# Mutating a minibinder against an archaeal DUF72 protein

Our target is a DUF72 domain-containing protein from Archaea.

Target sequence: MMIKVGCCGFAKGKKEYFKHFKLVEIQQTFYRIIPEDTLERWRREAPDDFEFTVKAFQGISHPIRSPTWRRSGLELKGDEKYGNLQPSKEVMDSWEITRKACKILGARICVIQLPKGFKDTEENIRNAKEFFSNIDRKDLEIAIELRGWKDENIKRLCEEFDLIDCRDPFASRPTYIGQRSISYLRLHGSPPGSKMYSYRYTDDDLSKLAKMVREIGGRESYVLFNNIYMFDDAKRFIEAVRVTG

Starting binder: SKLEKFLDKLLDEDFQKKLSIEEVIKLIKIIKKLIKAAEKNGADDKIEDKIYIVLRMLKLVLIMKEAKERGDDDDLDDLYDMASDVFDDDDDD

A model of the two together, with the target as the first chain:
């Protein structure tokens, strides 16, 4: 089993980040459309053995009322047609933007994070099935984070379309890790903390995390820290994996 | 040091609650300048780490205050969705 550890964003200056990590989940691709020459520069700045994963553009996942759109820099044309995996040109264009970013960065995994308000209603399930039926994902693995769905519906969708069920393992375990035996885990600080993002993981937490990652299993496991202390906590977790391995 | 005490104050939740949105925006700009100064002058790694922690905390505080001002509902899950994406490096290069 290979355990790959990184952060949701560079956490600290890129030069310092590259000294400690071989993995990042890029967040800027979620907020806005990144020019191709900027993506090419990011790939060139990173070591040859460095891996990007890409957070999919919010036009796929988040309706325009989501606060995340305020930093997009886009004029909102056809604004009701973004998000929620709906069958629109806007959502499909958003997928193509994301797919191109993955190609340029050499990413193997694209992360689609749905807002909690995207519940497992009949309509939303239908739209999700239609979206994954219609995209050309090429060789990409897709990790999906469905915060508002019941496990049985997540498992059904993930099994049907071979999607990695992306979880915070402290909160719940993934229902499916995909045909290529890959788990994708994002750490948000709560649980075990009482507040999301502002939690510093203890040494005991990180030992428990290492056990949970090994119990979840898979040929590869992606572990991404997404808390304000993520630079140090992720470094400490690399050591916790090494000494328990 | 006076810098460490300043940074520790910015991490204090009671102090954060008293800040206006405008004050948080100004503090983010100050912290970004401190990051550049620390990198230029070769600051201690522990101090640099704390400056970045403070930057991420202030961005989180800003997002939560902006959501509250808009009258976004008490649905903490929607607020946390918004905040979960605050930790990217969205430099204004």
């Amino acid at each position: 089993m290979m355990i790959k550890v990184g952060c949701c964003g560079f956490a600290k200056g890129k030069k310092e980040y590259f000294k400690h990590f071989k993995l990042v989940e890029i967040q800027q691709t979620f907020y806005r459309i990144i020019p191709e020459d900027t993506l090419e520069r990011w790939r060139r700045e990173a070591p040859d053995d460095f891996e990007f994963t890409v957070k999919a553009f919010q036009g796929i996942s988040h309706p325009i009322r989501s606060p995340t759109w305020r930093r997009s820099g886009l004029e909102l044309k056809g604004d009701e047609k973004y998000g929620n995996l709906q069958p629109s040109k806007e959502v499909m264009d958003s997928w193509e933007i994301t797919r191109k970013a993955c190609k340029i960065l050499g990413a193997r995994i694209c992360v689609i994070q749905l807002p909690k308000g995207f519940k497992d209603t009949e309509e939303n399930i239908r739209n999700a099935k239609e979206f994954f039926s219609n995209i050309d994902r090429k060789d990409l693995e897709i990790a999906i984070e469905l915060r508002g769905w019941k496990d049985e519906n997540i498992k059904r969708l993930c099994e049907e379309f071979d999607l990695i069920d992306c979880r915070d393992p402290f909160a719940s375990r993934p229902t499916y890790i995909g045909q290529r035996s890959i788990s994708y885990l994002r750490l948000h600080g709560s649980p075990p903390g009482s507040k999301m993002y502002s939690y510093r993981y203890t040494d005991d937490d990180l030992s428990k995390l290492a056990k949970m990652v090994r119990e979840i299993g898979g040929r590869e496991s992606y572990v991404l820290f997404n808390n304000i202390y993520m630079f140090d906590d992720a470094k400490r977790f690399i050591e916790a994996v090494r000494v328990t391995g | 040091s006076k810098l460490e005490k300043f940074l520790d104050k910015l991490l204090d939740e009671d102090f954060q609650k008293k800040l206006s949105i405008e004050e948080v925006i100004k503090l983010i700009k100050i912290i970004k300048k401190l990051i550049k100064a620390a990198e230029k002058n070769g600051a201690d790694d522990k101090i640099e780490d704390k400056i970045y922690i403070v930057l991420r905390m202030l961005k989180l505080v800003l997002i939560m205050k902006e959501a509250k001002e808009r009258g976004d509902d008490d649905d903490l899950d929607d607020l946390y969705d918004m905040a979960s994406d605050v930790f990217d490096d969205d430099d204004d290069d």

Every structure and binding outcome here is computed rather than measured.

## M57K+D89E

We begin with M57K+D89E, which leaves predicted binding about level. In the binder's helix 4, K57 keeps methionine's contact with target I228 and adds a hydrogen bond to target S198, while E89, in the tail, only grazes the target. The pose shifts, and the binder's D77 loses its salt bridge to target K116. The starting design remains our template.

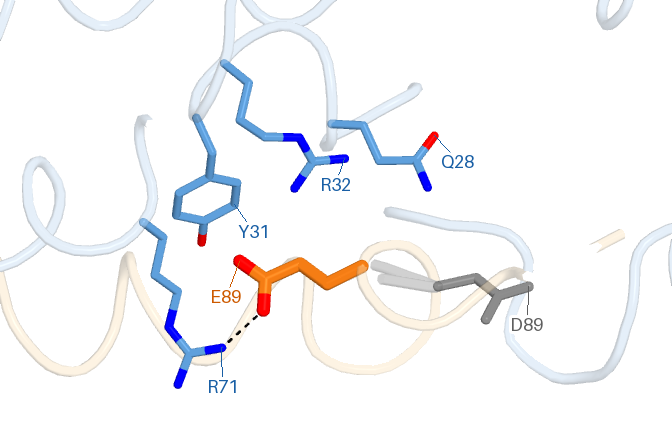
D89E near target R32 and R71, with the old side chain gray, the new one orange and target residues blue. Throughout, dashed lines are the polar contacts of just the one model drawn; the discussion ignores those that don't recur across predictions.

## R70Q+D72N+D88E

The calculation is essentially indifferent to R70Q+D72N+D88E. Glutamine removes a like-charge pairing between helix 4 and the target's own R70, and N72, in a loop, hydrogen-bonds to the backbone of target R65. But the longer E88 gives up the tail's hold on target Q27 and Q28. These effects may cancel, and we keep the template.

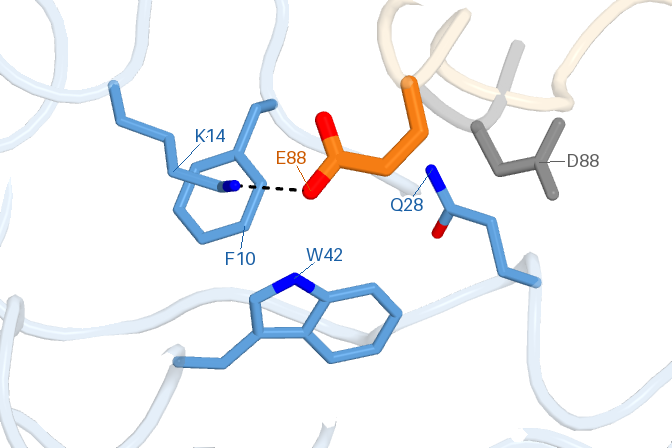
D88E, with target F10, K14, Q28 and W42.

## Y52H+S84A+D85H

With Y52H+S84A+D85H, computed binding drops sharply. H52 in helix 4 still lies against target K12, and A84 in helix 5 against target Y197. Just past that helix, H85 trades a salt bridge with target K55 for several hydrogen bonds. The pose moves, however, and the binder's F87 loses target Y197, N227 and M230. Histidine may be too bulky here.

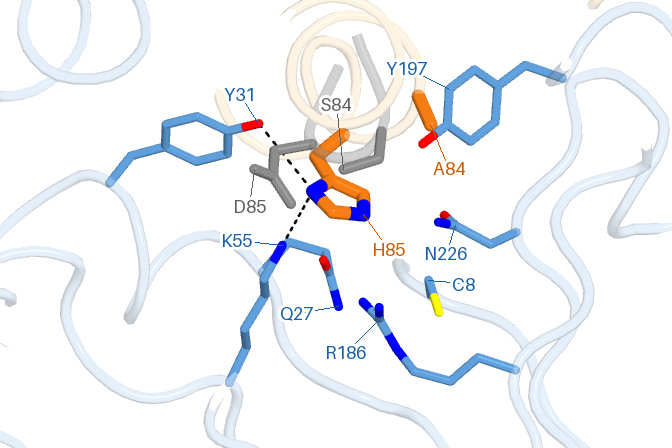
D85H and S84A, with target Q27, Y31, K55, Y197 and N226.

## D45I+Y52G+D85I

D45I+Y52G+D85I brings a large predicted loss. Position 45 of helix 4 hardly reaches target K12 either way. G52 loses the tyrosine's packing on that lysine, and glycine tends to destabilize helices. I85 rests against target F30, Y31 and T68 but cannot pair with K55. We cannot apportion the damage.

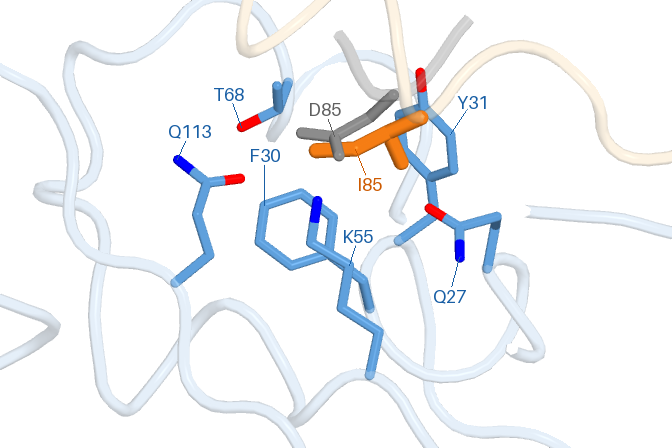
D85I among target F30, Y31, K55 and T68.

## E48L+D49R+S84A

The modelled interaction gets much weaker with E48L+D49R+S84A. In helix 4, L48 lets go of target K12, and R49 replaces a salt bridge to that lysine with a like charge. Although the arginine pairs with target D232, it also approaches target K235, so repulsion is a plausible cause. In the shifted pose, A84 leaves target Y197.

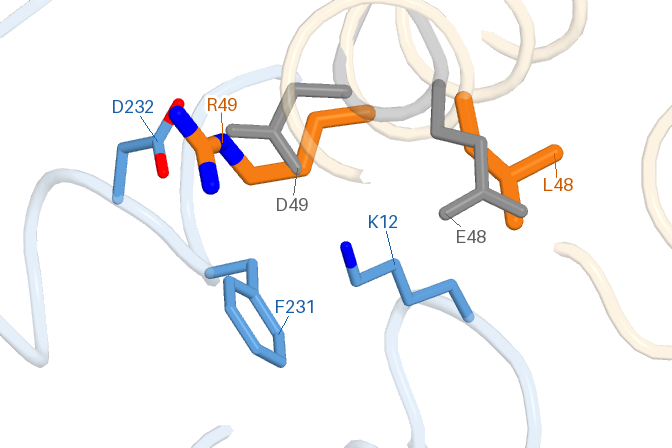
D49R and E48L, with target K12, F231 and D232.

## D49T+D85A+D91F

D49T+D85A+D91F gives a predicted gain. T49 holds target K12 by a hydrogen bond in place of a salt bridge, and the binder's D45 now pairs with that lysine. A85 gives up target K55 but stays against Y31. In the tail, F91 finds target F10 and G13, where aspartate had no lasting contact. New nonpolar packing and a smaller residue at 85 could both help. This variant becomes the template.

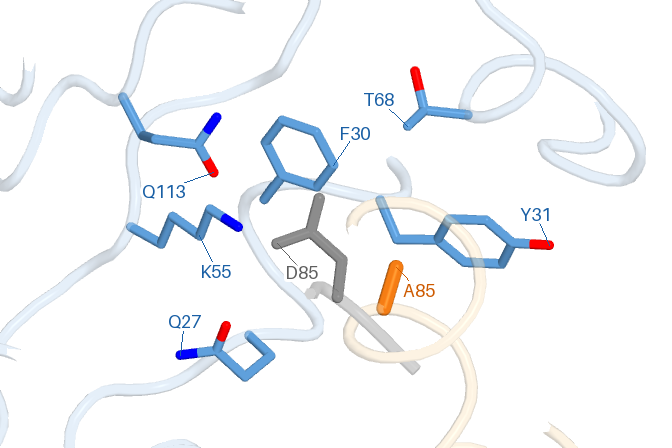
D85A, with target F30, Y31 and K55.

## I53M+D72Q+D78R

I53M+D72Q+D78R is strongly disfavored by the calculation. In helix 4, M53 keeps target Y229 and reaches D232, but loses isoleucine's hydrophobic contact with I228. Q72 forfeits the loop's salt bridge to target R70, and R78 in helix 5 largely withdraws from target P67. Removing two acids and adding a base probably suits this positively charged surface poorly.

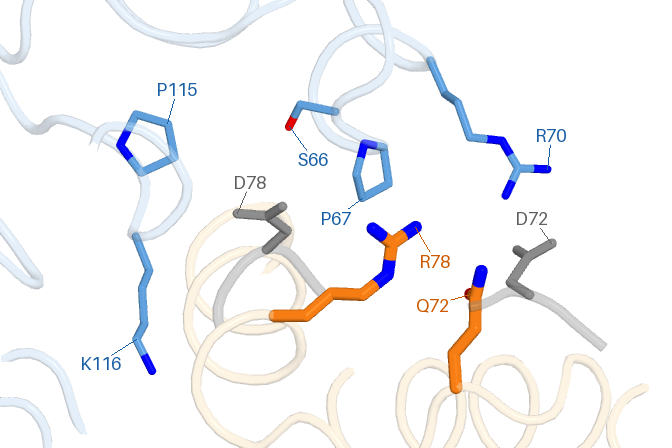
D78R and D72Q, with target P67, R70 and K116.

## E13S+E66D+D81L

Computed binding goes down with E13S+E66D+D81L. S13 in helix 2 loses the salt bridge to target K195, while D66 in helix 4 switches partners from target R71 to R70. In helix 5, L81 packs against target H62 and T68, giving up a hydrogen bond to Q113 and a salt bridge to R147. That packing apparently cannot repay the lost polar contacts.

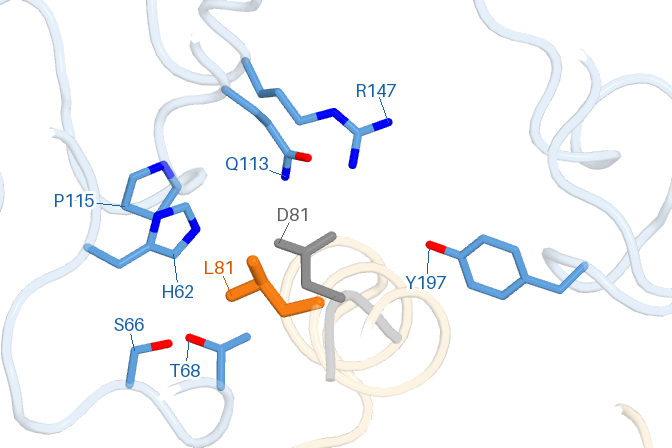
D81L, with target H62, T68, Q113 and R147.

## T49H+D77M

For T49H+D77M, we see a predicted loss. H49 retains the hydrogen bond to target K12 and adds packing on F231, while M77 in helix 5 extends from target M196 to R147. Yet the binder's D45 and E48 both lose K12, so the larger histidine may be displacing useful neighbors.

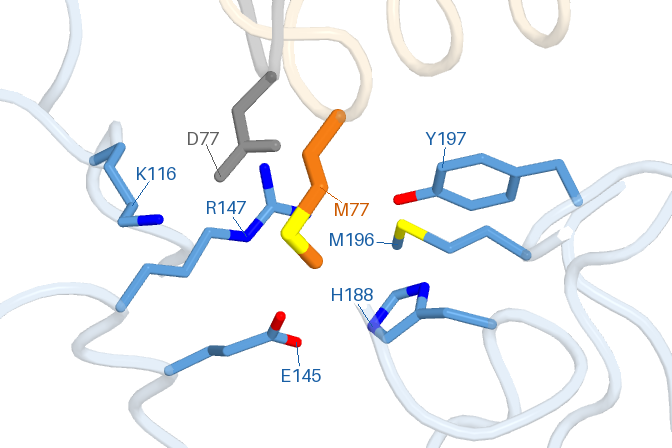
D77M, with target K116, R147 and M196.

## M82E+S84D

The modelled interaction gets stronger with M82E+S84D, both in helix 5. E82 keeps target P67 but releases T68. Serine 84 packed on target Y197 and hydrogen-bonded to N226. As the pose shifts, aspartate hydrogen-bonds to both and forms salt bridges with target K55, R147 and R186. Placing a carboxylate in this basic cluster is the likeliest explanation, though S84D is never tested alone. We carry both mutations into the new template.

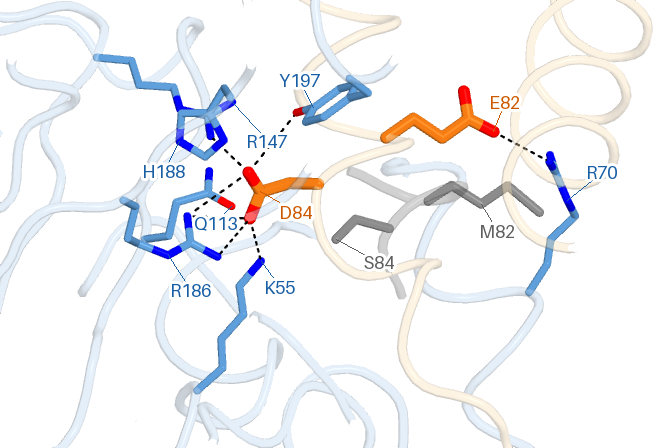
S84D and M82E, with target K55, R70, R147, R186 and Y197.

## E13P+E82I+F87W

The calculation disfavors E13P+E82I+F87W. Proline removes the salt bridge to target K195 and may distort helix 2. I82 still meets target P67. In the tail, W87 keeps most of phenylalanine's partners and hydrogen-bonds to target N226, but loses M230. The binder's A85 and D88 also shed contacts, perhaps because the bigger ring nudges the tail.

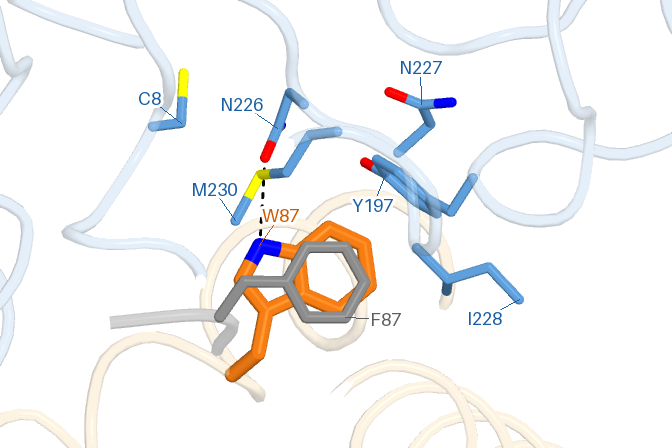
F87W, with target Y197, N226, I228 and M230.

## R70E+Y80L+D89I

R70E+Y80L+D89I lowers computed binding. E70 turns repulsion from target R70 into a salt bridge, though it leaves P67, and the backbone of I89 hydrogen-bonds to target Q28. In helix 5, L80 still packs on target M196 and Y197 but cannot make tyrosine's hydrogen bond to the M196 backbone. That bond may matter more than the additions.

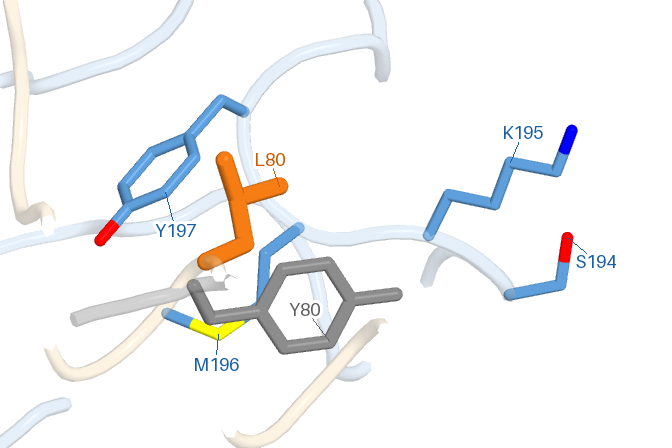
Y80L beside target M196 and Y197.

## R70E+Y80L

R70E+Y80L on its own also gives a predicted loss, so D89I is not needed for the decline. E70 again pairs with target R70, and this time L80 loses target M196 altogether. Suspicion falls on removing the tyrosine, but the two mutations remain unseparated.

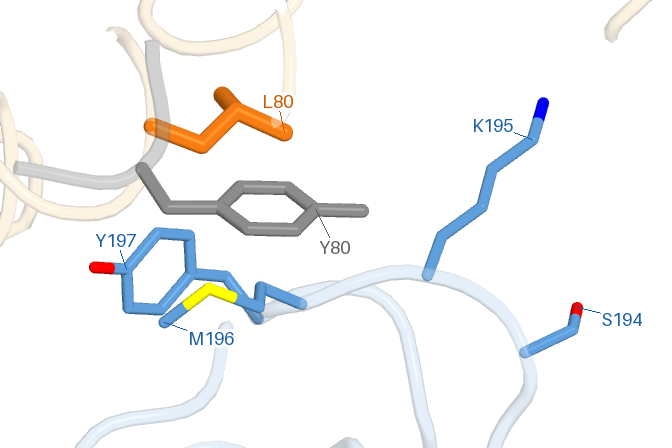
Y80L, with target S194, K195, M196 and Y197.

## Y80W+A85H

With Y80W+A85H, the modelled interaction gets weaker. W80 loses tyrosine's hydrogen bonds and only brushes target Y197. Where alanine nestled among target Q27, F30, Y31 and K55, H85 keeps just Y31. The pose shifts and the binder's F87 and D88 lose contacts, suggesting that one or both rings are too large.

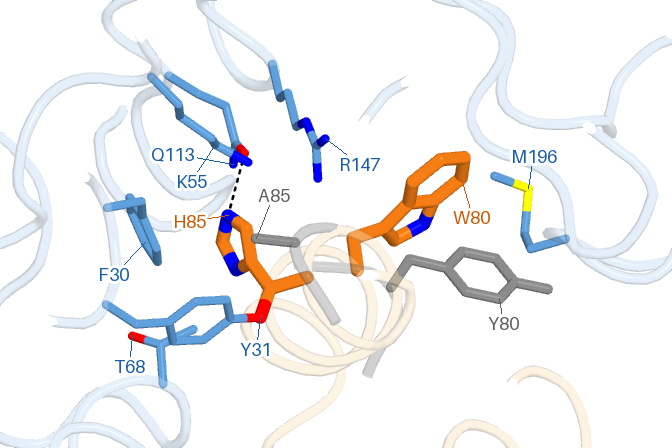
Y80W and A85H, with target F30, Y31, K55 and M196.

## I53Q+E82Q

I53Q+E82Q is disfavored by the calculation. Q53 still touches target I228 and Y229, and Q82 still touches P67, so their contacts do not explain the result. A polar amide may suit the hydrophobic patch less well, or the charge at 82 may be missed. The template stays.

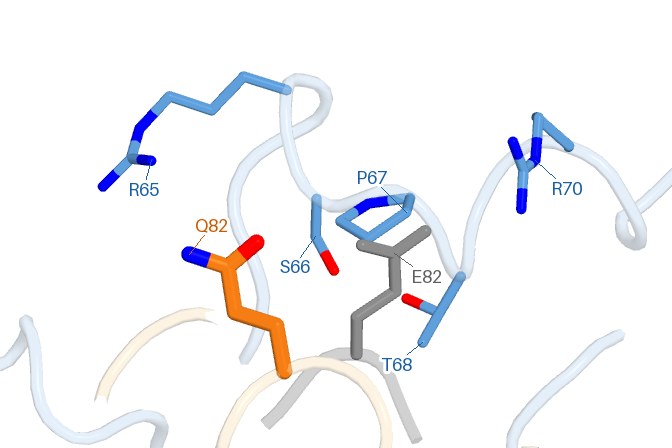
E82Q, with target P67, T68 and R70.

## What this target wants

The best design carries D49T+M82E+S84D+D85A+D91F. Its predicted binding is far stronger than the starting design's, and its interface is modelled with confidence.

Final binder: SKLEKFLDKLLDEDFQKKLSIEEVIKLIKIIKKLIKAAEKNGADDKIETKIYIVLRMLKLVLIMKEAKERGDDDDLDDLYDEADAVFDDDFDD

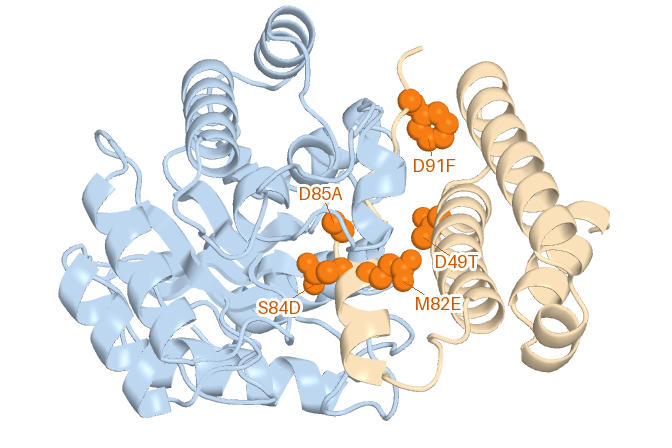
The final complex, with the target pale blue, the binder pale orange and the mutated side chains as orange spheres.

Because the mutations come in groups, preferences at single positions are inferences. The predictions favor acids facing the target's basic residues: above all binder D84 among target K55, R147 and R186, with binder E13 at target K195 and binder D77 at target K116. Binder D81 and D88 add hydrogen bonds around this center.

They also favor a fitted, largely nonpolar core. The binder's I53, L60 and F87 cover the target's patch around Y197 and I228, with binder R56 hydrogen-bonding to the backbone alongside. Tyrosine suits binder positions 80 and 52, combining packing with a hydrogen bond near target M196 and K12, respectively. Small side chains appear to suit 85 and 49, with a polar one at 49.

The calculations suggest avoiding positive charge beside target K12, larger residues at binder 80, 85 or 87, and trades of established polar contacts for extra packing. F91 is less certain: it arrives with a predicted gain but makes no steady contact in the final model.